Substitutions in a nanobody designed against bacteriohemerythrin

The starting design was a nanobody of 115 residues, modelled against two helices and the intervening loop of bacteriohemerythrin, an oxygen-binding protein from Pseudomonadota. All structures and outcomes were computed, so every statement about binding is a prediction rather than a measurement.

Target sequence: MRVVQWSEALSVGNGQMDADHRELFGLLERLRLAVQENQPEPLRVEILGELVRFSEKHFRLEELLMARAQFPDQALHRAEHEKLLAQIRELYAKVSKGDLPLSLSVFQFLYGWLARHIEVKDKVLASTLPPHAPD

Starting nanobody: QVQLVESGGALVQPGGSLRLSCAASGFTVSGKDFRWYRQAPGKEREWVAGMIGKRGTISYEDSVKGRFTISRDDARNTVYLQMNSLKPEDTAVYYCNVYDGRQYWGQGTQVTVSS

Predicted structure:
């Protein structure tokens, strides 16, 4: 499994969004390491829990930015956030109960969800915002 | 610069105890992912114990459960591995590892358990 790391190709051109995306990719790399080394499930669950909580915080930031910018597709973007969070929360619940092992294939599925959201949806949102994050 | 310096490795008889220290500089140990690894001669390095995330969730490899204890002293910026009931199979170079944007490794400390 390749190292998960931030690159400038992932930049969406907004400083605050880019900072959060860097943190998300850092969390994904921490999880990848635990999975690839077959570390015990309590350690994988801990990192996944941090990822869930940070995703919730990040999506709330995006929704705030959408509201401030009067982004025309707010409802569509919020619906995607709700779908992604529901999927990640369900995964976390199953893994925490021991009903689903946090395997490499499960990790790759999670990575695909988040990376696609950043590369596609967040670039569109960022194009309506200043180049760095407003306060 | 991030640095990790292990100490406490020694020659000890079976059944003995050692405490390894991993002194960190260039970052604070609190809330970071810390792991101990070991490498015996002619073998691949293996994970031994971990303390992960902001909650400090701890787990151990099965062969050391109940004998080894990982801990952290935030005031001294140091992580420990208390090793009790040592066996010849525990003979290895022990490495500490932290994730802080990337992995960082210490140089290792030799533990030898011999009758």
């Amino acid at each position: 499994m390749r190292v998960v790391q931030w690159s400038e190709a992932l930049s969406v051109g907004n400083g605050q969004m880019d900072a959060d995306h860097r943190e998300l990719f850092g969390l994904l790399e921490r999880l990848r390491l635990a999975v690839q080394e077959n570390q015990p499930e309590p350690l994988r669950v801990e990192i996944l829990g941090e990822l869930v909580r940070f995703s919730e915080k990040h999506f709330r930031l995006e929704e705030l930015l959408m509201a401030r910018a009067q982004f025309p597709d707010q409802a569509l973007h919020r619906a995607e956030h709700e779908k992604l969070l529901a999927q990640i929360r369900e995964l976390y619940a199953k893994v925490s109960k021991g009903d689903l092992p946090l395997s490499l294939s499960v990790f790759q599925f999670l990575y695909g969800w988040l990376a696609r959201h950043i590369e596609v949806k967040d670039k569109v949102l960022a194009s309506t915002l200043p180049p760095h994050a407003p306060d | 610069q991030v640095q990790l310096v292990e100490s406490g490795g020694a020659l000890v008889q079976p059944g003995g105890s050692l405490r390894l220290s991993c002194a960190a500089s260039g970052f604070t140990v609190s809330g970071k992912d810390f792991r101990w690894y070991r490498q015996a001669p002619g073998k691949e390095r293996e994970w031994v114990a971990g303390m992960i995330g902001k909650r400090g969730t701890i787990s151990y490899e099965d062969s050391v459960k109940g004998r080894f204890t990982i801990s952290r002293d935030d005031a001294r910026n140091t992580v420990y591995l208390q090793m009790n009931s040592l066996k010849p199979e525990d003979t290895a170079v022990y490495y500490c590892n932290v994730y802080d944007g990337r992995q960082y490794w210490g140089q290792g400390t030799q533990v030898t358990v011999s009758s």

Residues are numbered sequentially along each chain, without an antibody numbering scheme. Along the first target helix, the binder's Asp33 (CDR1) formed a salt bridge with Arg30, its framework Tyr37 hydrogen-bonded to Glu37, and its Tyr99 and Gln103 (CDR3) met Leu33. The binder's Arg35 and framework Trp47 reached the target loop at Gln39. CDR2 lay along the second helix, covering the target's Pro42, Leu43 and Ile47 and making polar contacts with Glu46 and Glu50. Each variant was made from, and compared with, the best design up to that point, termed the parent.

1. The substitution S59L replaced a CDR2 serine that rested against the target's Pro40 and Leu43. With S59L, the binder was predicted to bind just as tightly, and the parent was retained. Leu59 touched Leu43 and Glu46, and the interface shifted elsewhere. The binder's Lys54 gained a salt bridge to Glu23 and its Gln103 a hydrogen bond to Glu37, while its Tyr37 lost Glu37 and its Trp47 lost Gln39. These gains and losses may have cancelled.

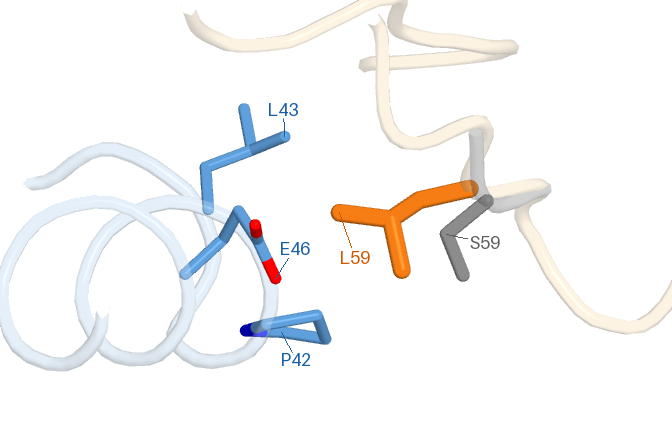
S59L near the target's Pro42, Leu43 and Glu46, with the old binder laid onto the new pose; in the close-ups the old side chain is gray, the new one orange and target residues blue. Dashes in these pictures mark polar contacts in a single prediction; the text follows the consensus of the predictions, so the two can differ.

2. S59P put proline in place of the same serine, beside the target's Pro40 and Leu43. The predicted hold on the target was far looser, and the variant was discarded. It could not be placed reliably on the target, so no new contacts could be assigned. Since the larger leucine had been tolerated, the likelier cause was proline's restricted backbone and missing amide hydrogen, both poorly suited to a strand.

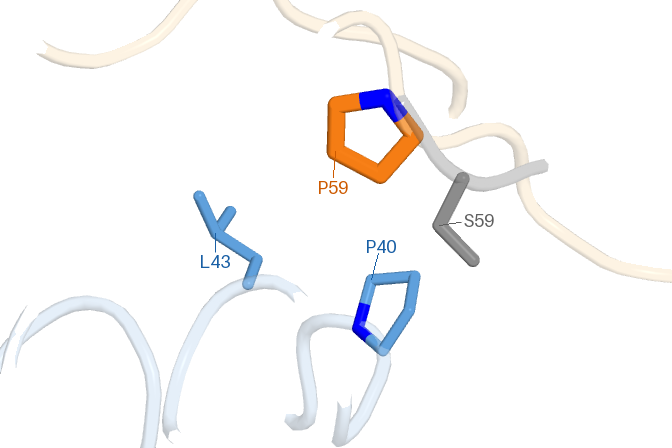
S59P, shown with the target's Pro40 and Leu43.

3. K54R exchanged one basic residue for another in CDR2, where Lys54 hydrogen-bonded through its backbone to the target's Glu50. No effect on affinity was expected from the model, and lysine was kept. Arg54 made the same bond, which, being a backbone contact, presumably depended little on the side chain.

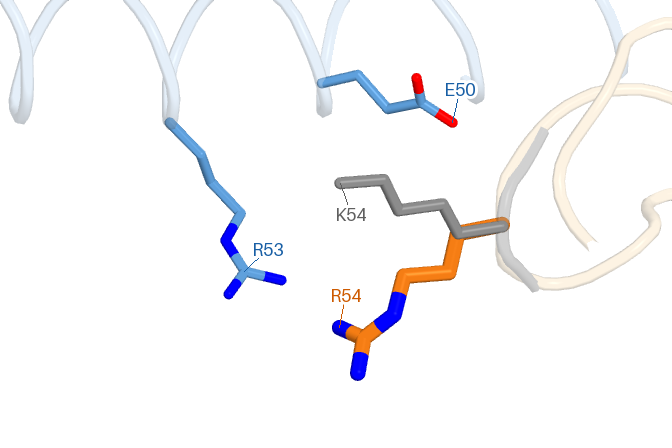
K54R, shown with the target's Glu50 and Arg53.

4. Y99F removed the hydroxyl from a CDR3 tyrosine that lay against the target's Glu29, Arg30 and Leu33. For this variant the predicted affinity improved, and it became the parent. Phe99 kept those contacts and also reached Gly26. A helical glycine leaves a flat patch that can receive a ring, and the less polar ring may have settled more easily there and against the aliphatic parts of the neighbouring side chains.

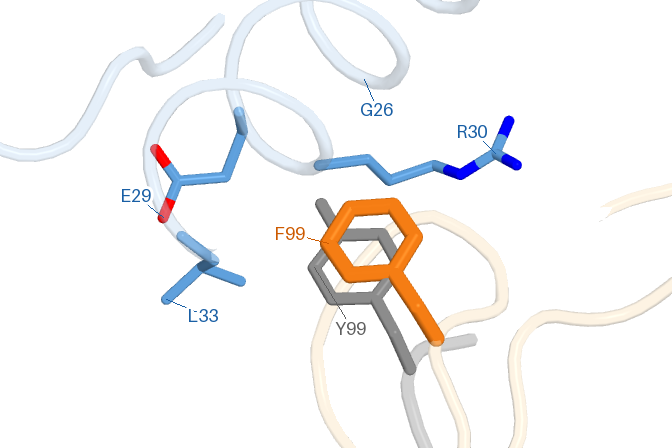
Y99F, shown with the target's Gly26, Glu29, Arg30 and Leu33.

5. I52V shortened a CDR2 isoleucine that contacted the target's Leu43 and Ile47. As a result, predicted affinity was gained, and the substitution was carried forward alongside Y99F. Val52 retained both hydrophobic partners and added Glu46. The smaller branched side chain may have let CDR2 fit the helix a little differently, although one variant could not show whether that advantage was general.

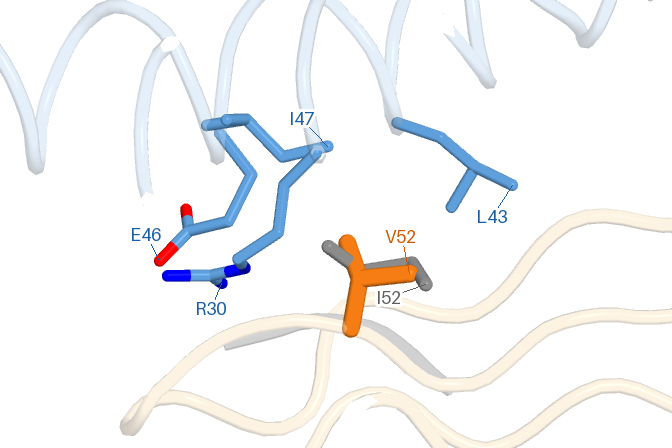
I52V, shown with the target's Arg30, Leu43, Glu46 and Ile47.

6. G50P introduced proline at a CDR2 glycine that only grazed the target's Leu43. The modelled binder appeared to bind as tightly as before, and the parent stood. Pro50 made fuller contact with Leu43, while the binder's Trp47 lost that leucine and gained Glu37, including a hydrogen bond to its backbone. The binder's Thr57 also lost its hydrogen bond to Glu46. Contacts seemed to have been redistributed without net benefit.

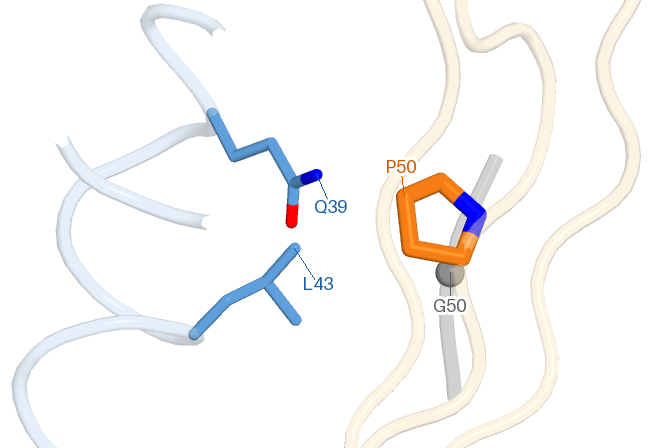
G50P, shown with the target's Gln39 and Leu43.

7. S59G removed the side chain of Ser59, which still lay against the target's Pro40 and Leu43. The computed hold on the target was tighter, and Y99F/I52V/S59G became the parent. Gly59 only brushed these two residues, and the binder's Arg35 lost its hydrogen bond and close contact with Gln39, so the contacts did not explain the gain. Backbone freedom may have mattered, which would fit glycine being favored, serine and leucine being equivalent, and proline faring badly.

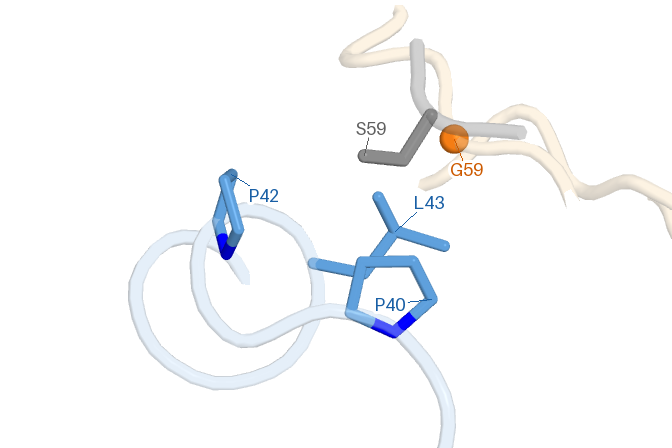
S59G, shown with the target's Pro40, Pro42 and Leu43.

8. I58T placed a polar residue at a CDR2 position where isoleucine made only marginal contact with the target's Leu43. The predicted effect on affinity was negligible, and the substitution was not adopted. Thr58 was equally peripheral, suggesting that this side chain contributed little to the interface.

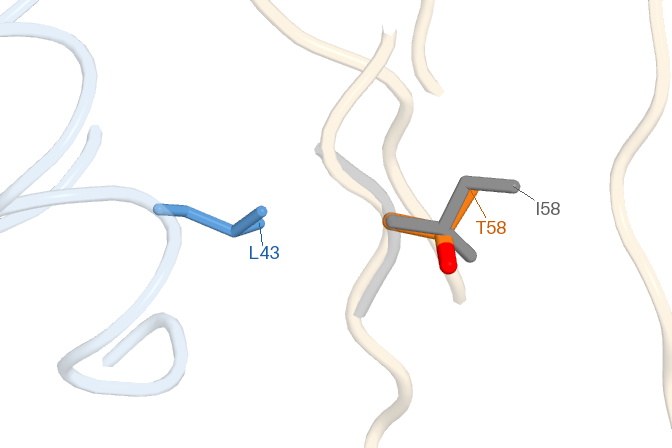
I58T, shown with the target's Leu43.

9. F99I replaced the CDR3 ring spanning the target's Gly26, Glu29, Arg30 and Leu33 with a branched aliphatic group. For this variant the predicted affinity declined, and phenylalanine was retained. Ile99 contacted only Arg30. Hydrophobicity alone therefore seemed insufficient, as both aromatic residues had covered a stretch of helix that the shorter isoleucine did not reach.

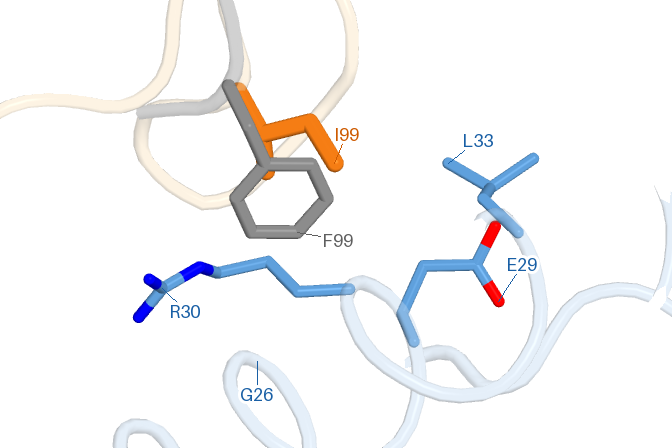
F99I, shown with the target's Gly26, Glu29, Arg30 and Leu33.

10. V52I restored the original isoleucine where Val52 touched the target's Leu43, Glu46 and Ile47. Predicted affinity was neither gained nor lost, and valine stayed. Ile52 again contacted Leu43 and Ile47 but not Glu46. The earlier advantage of valine thus did not recur with Gly59 present. It may have depended on the surrounding sequence or been less robust than it first seemed.

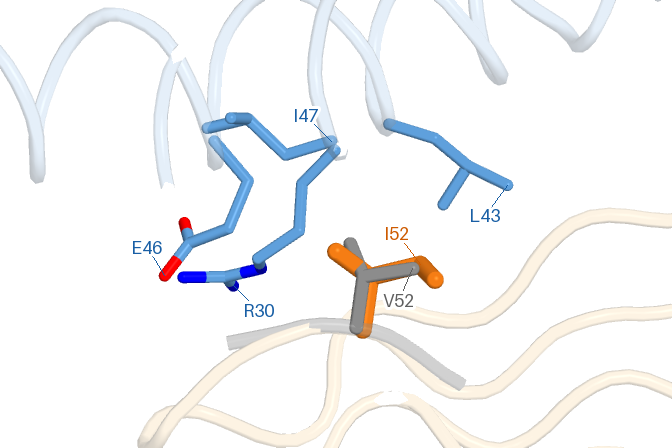
V52I, shown with the target's Arg30, Leu43, Glu46 and Ile47.

11. R55K altered a CDR2 arginine that lay against the target's Glu46 and formed a salt bridge with it. With R55K, the binder was predicted to bind about as tightly, and the parent was unchanged. Lys55 stayed in contact with Glu46 but made no salt bridge. That particular pairing appeared dispensable, perhaps because a positive charge remained near the glutamate.

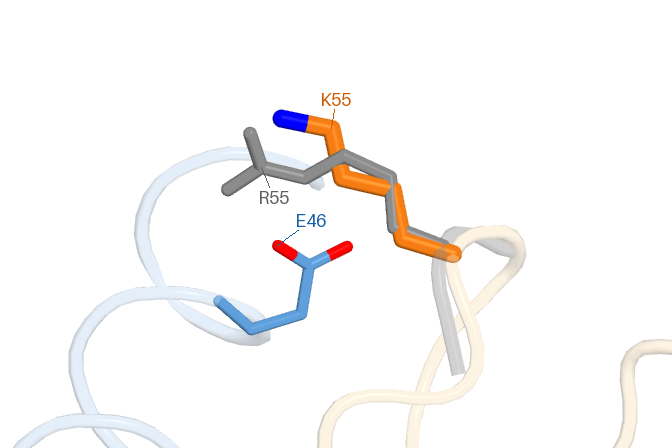
R55K, shown with the target's Glu46.

12. D33I substituted a hydrophobic residue for the CDR1 aspartate that was salt-bridged to the target's Arg30. The modelled hold on the target was much looser, and the variant was set aside. No dependable arrangement of the complex emerged. Isoleucine could not compensate the arginine's charge, and the result suggested that this ion pair helped to position the binder, although the added bulk might also have contributed.

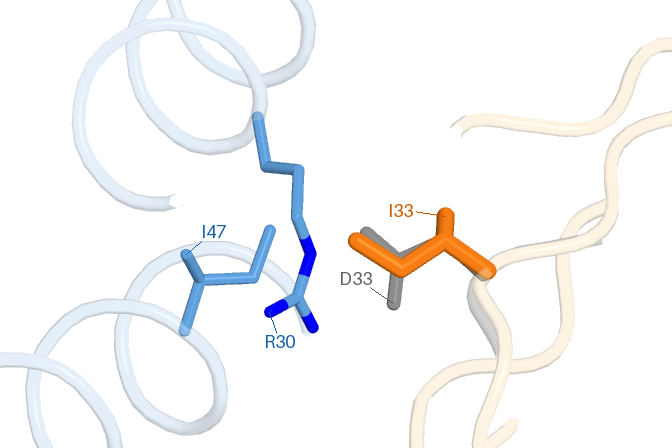
D33I laid onto the earlier design's pose, with the target's Arg30 and Ile47.

13. G53S added a small polar side chain to a CDR2 glycine that lightly touched the target's Arg30, Glu46 and Glu50. No appreciable effect on affinity was predicted, and glycine was kept. Ser53 hydrogen-bonded to both glutamates and lay against Glu50, but the backbone bond from the binder's Lys54 to Glu50 disappeared. The new bonds may merely have replaced the old one and others made with water.

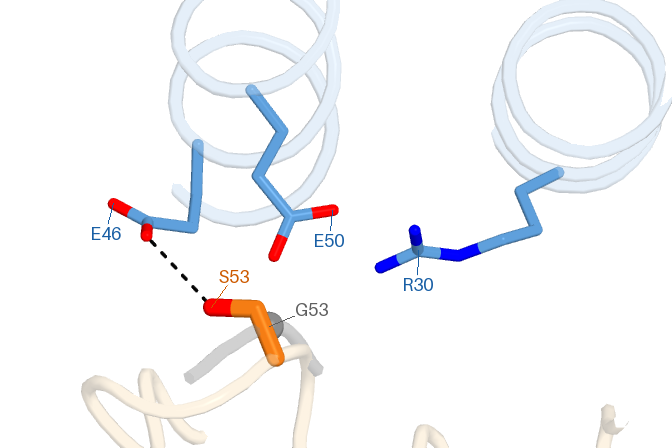
G53S, shown with the target's Arg30, Glu46 and Glu50.

14. R35S truncated a CDR1 arginine that, in this parent, made only glancing contact with the target's Leu33, Glu37 and Gln39. For this variant the predicted affinity declined sharply, and arginine was retained. The model gave no trustworthy placement of the binder, a result that such sparse contacts did not account for. Arg35 may have filled space beneath the interface, supported neighbouring binder side chains or offset the charge of the target's Glu37.

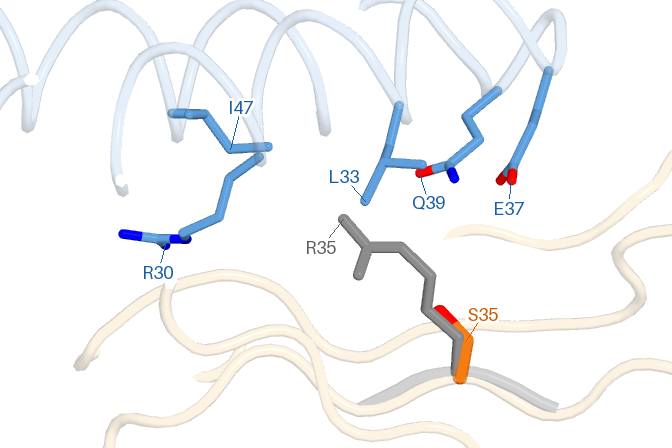
R35S laid onto the earlier design's pose, with the target's Arg30, Leu33, Glu37, Gln39 and Ile47.

15. G53W placed the largest side chain at Gly53, on the fringe of the target's Arg30, Glu46 and Glu50. Affinity was computed to be neither gained nor lost, and the parent again stood. Trp53 only skimmed Arg30 and Glu46, and the backbone bond from the binder's Lys54 to Glu50 was lost, as with serine. The position seemed open enough to accept very different side chains without profiting from them.

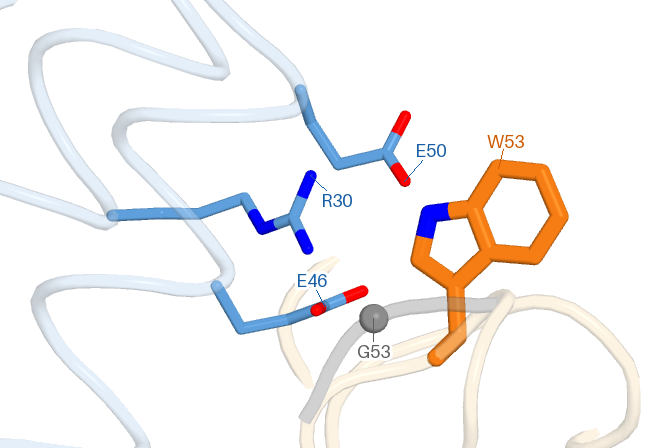
G53W, shown with the target's Arg30, Glu46 and Glu50.

16. T57W enlarged a CDR2 threonine that sat against the target's Pro42 and Glu46. With T57W, the binder was predicted to bind far less tightly, and threonine was kept. Trp57 touched both residues and Leu43 as well, so lost contacts were not the explanation. The indole may have been too bulky to sit comfortably against the start of this helix.

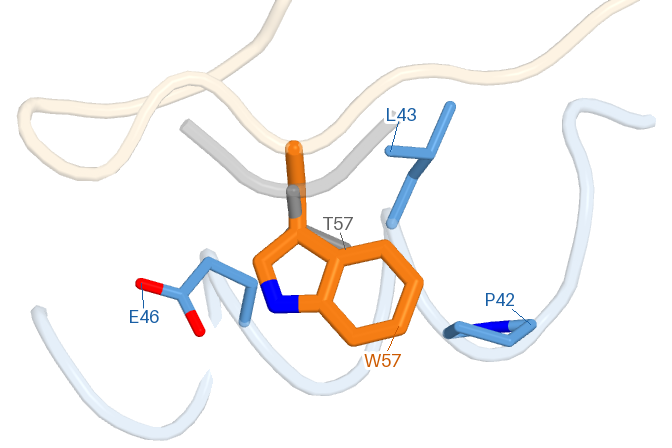
T57W, shown with the target's Pro42, Leu43 and Glu46.

The best design overall was Y99F/I52V/S59G. It had a confidently modelled interface and was predicted to bind far more tightly than the starting nanobody.

Final nanobody: QVQLVESGGALVQPGGSLRLSCAASGFTVSGKDFRWYRQAPGKEREWVAGMVGKRGTIGYEDSVKGRFTISRDDARNTVYLQMNSLKPEDTAVYYCNVFDGRQYWGQGTQVTVSS

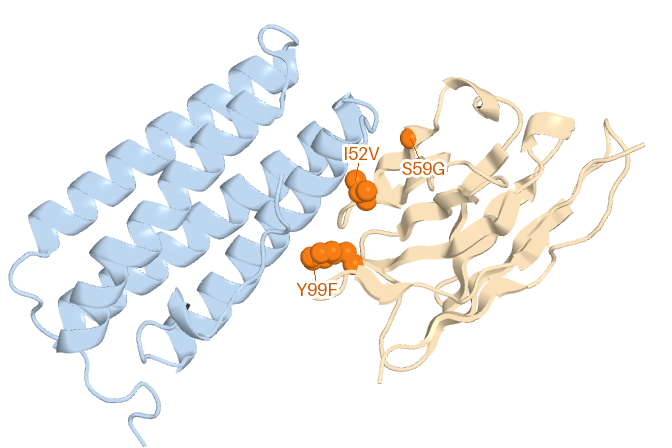
The whole final complex, with the target pale blue, the binder pale orange and the side chains that differ from the start as orange spheres.

On the first target helix, the predictions favored an aromatic residue at binder position 99, preferably phenylalanine, across Gly26, Glu29, Arg30 and Leu33. They also favored Asp33 opposite the target's Arg30, and Arg35 despite its few direct contacts. On the second helix, they favored valine or isoleucine at binder position 52 against Leu43 and Ile47, the compact Thr57 beside Pro42, and glycine at position 59. The binder's Tyr37, Trp47 and Gln103 also contacted the target but were never varied. Binder positions 50, 53, 54, 55 and 58 accepted the substitutions tried without improvement, and extra contacts did not by themselves raise predicted affinity. The changes to avoid were trading the ring at 99 for an aliphatic group, removing the charged residues at 33 or 35, adding a bulky ring at 57 and placing proline at 59.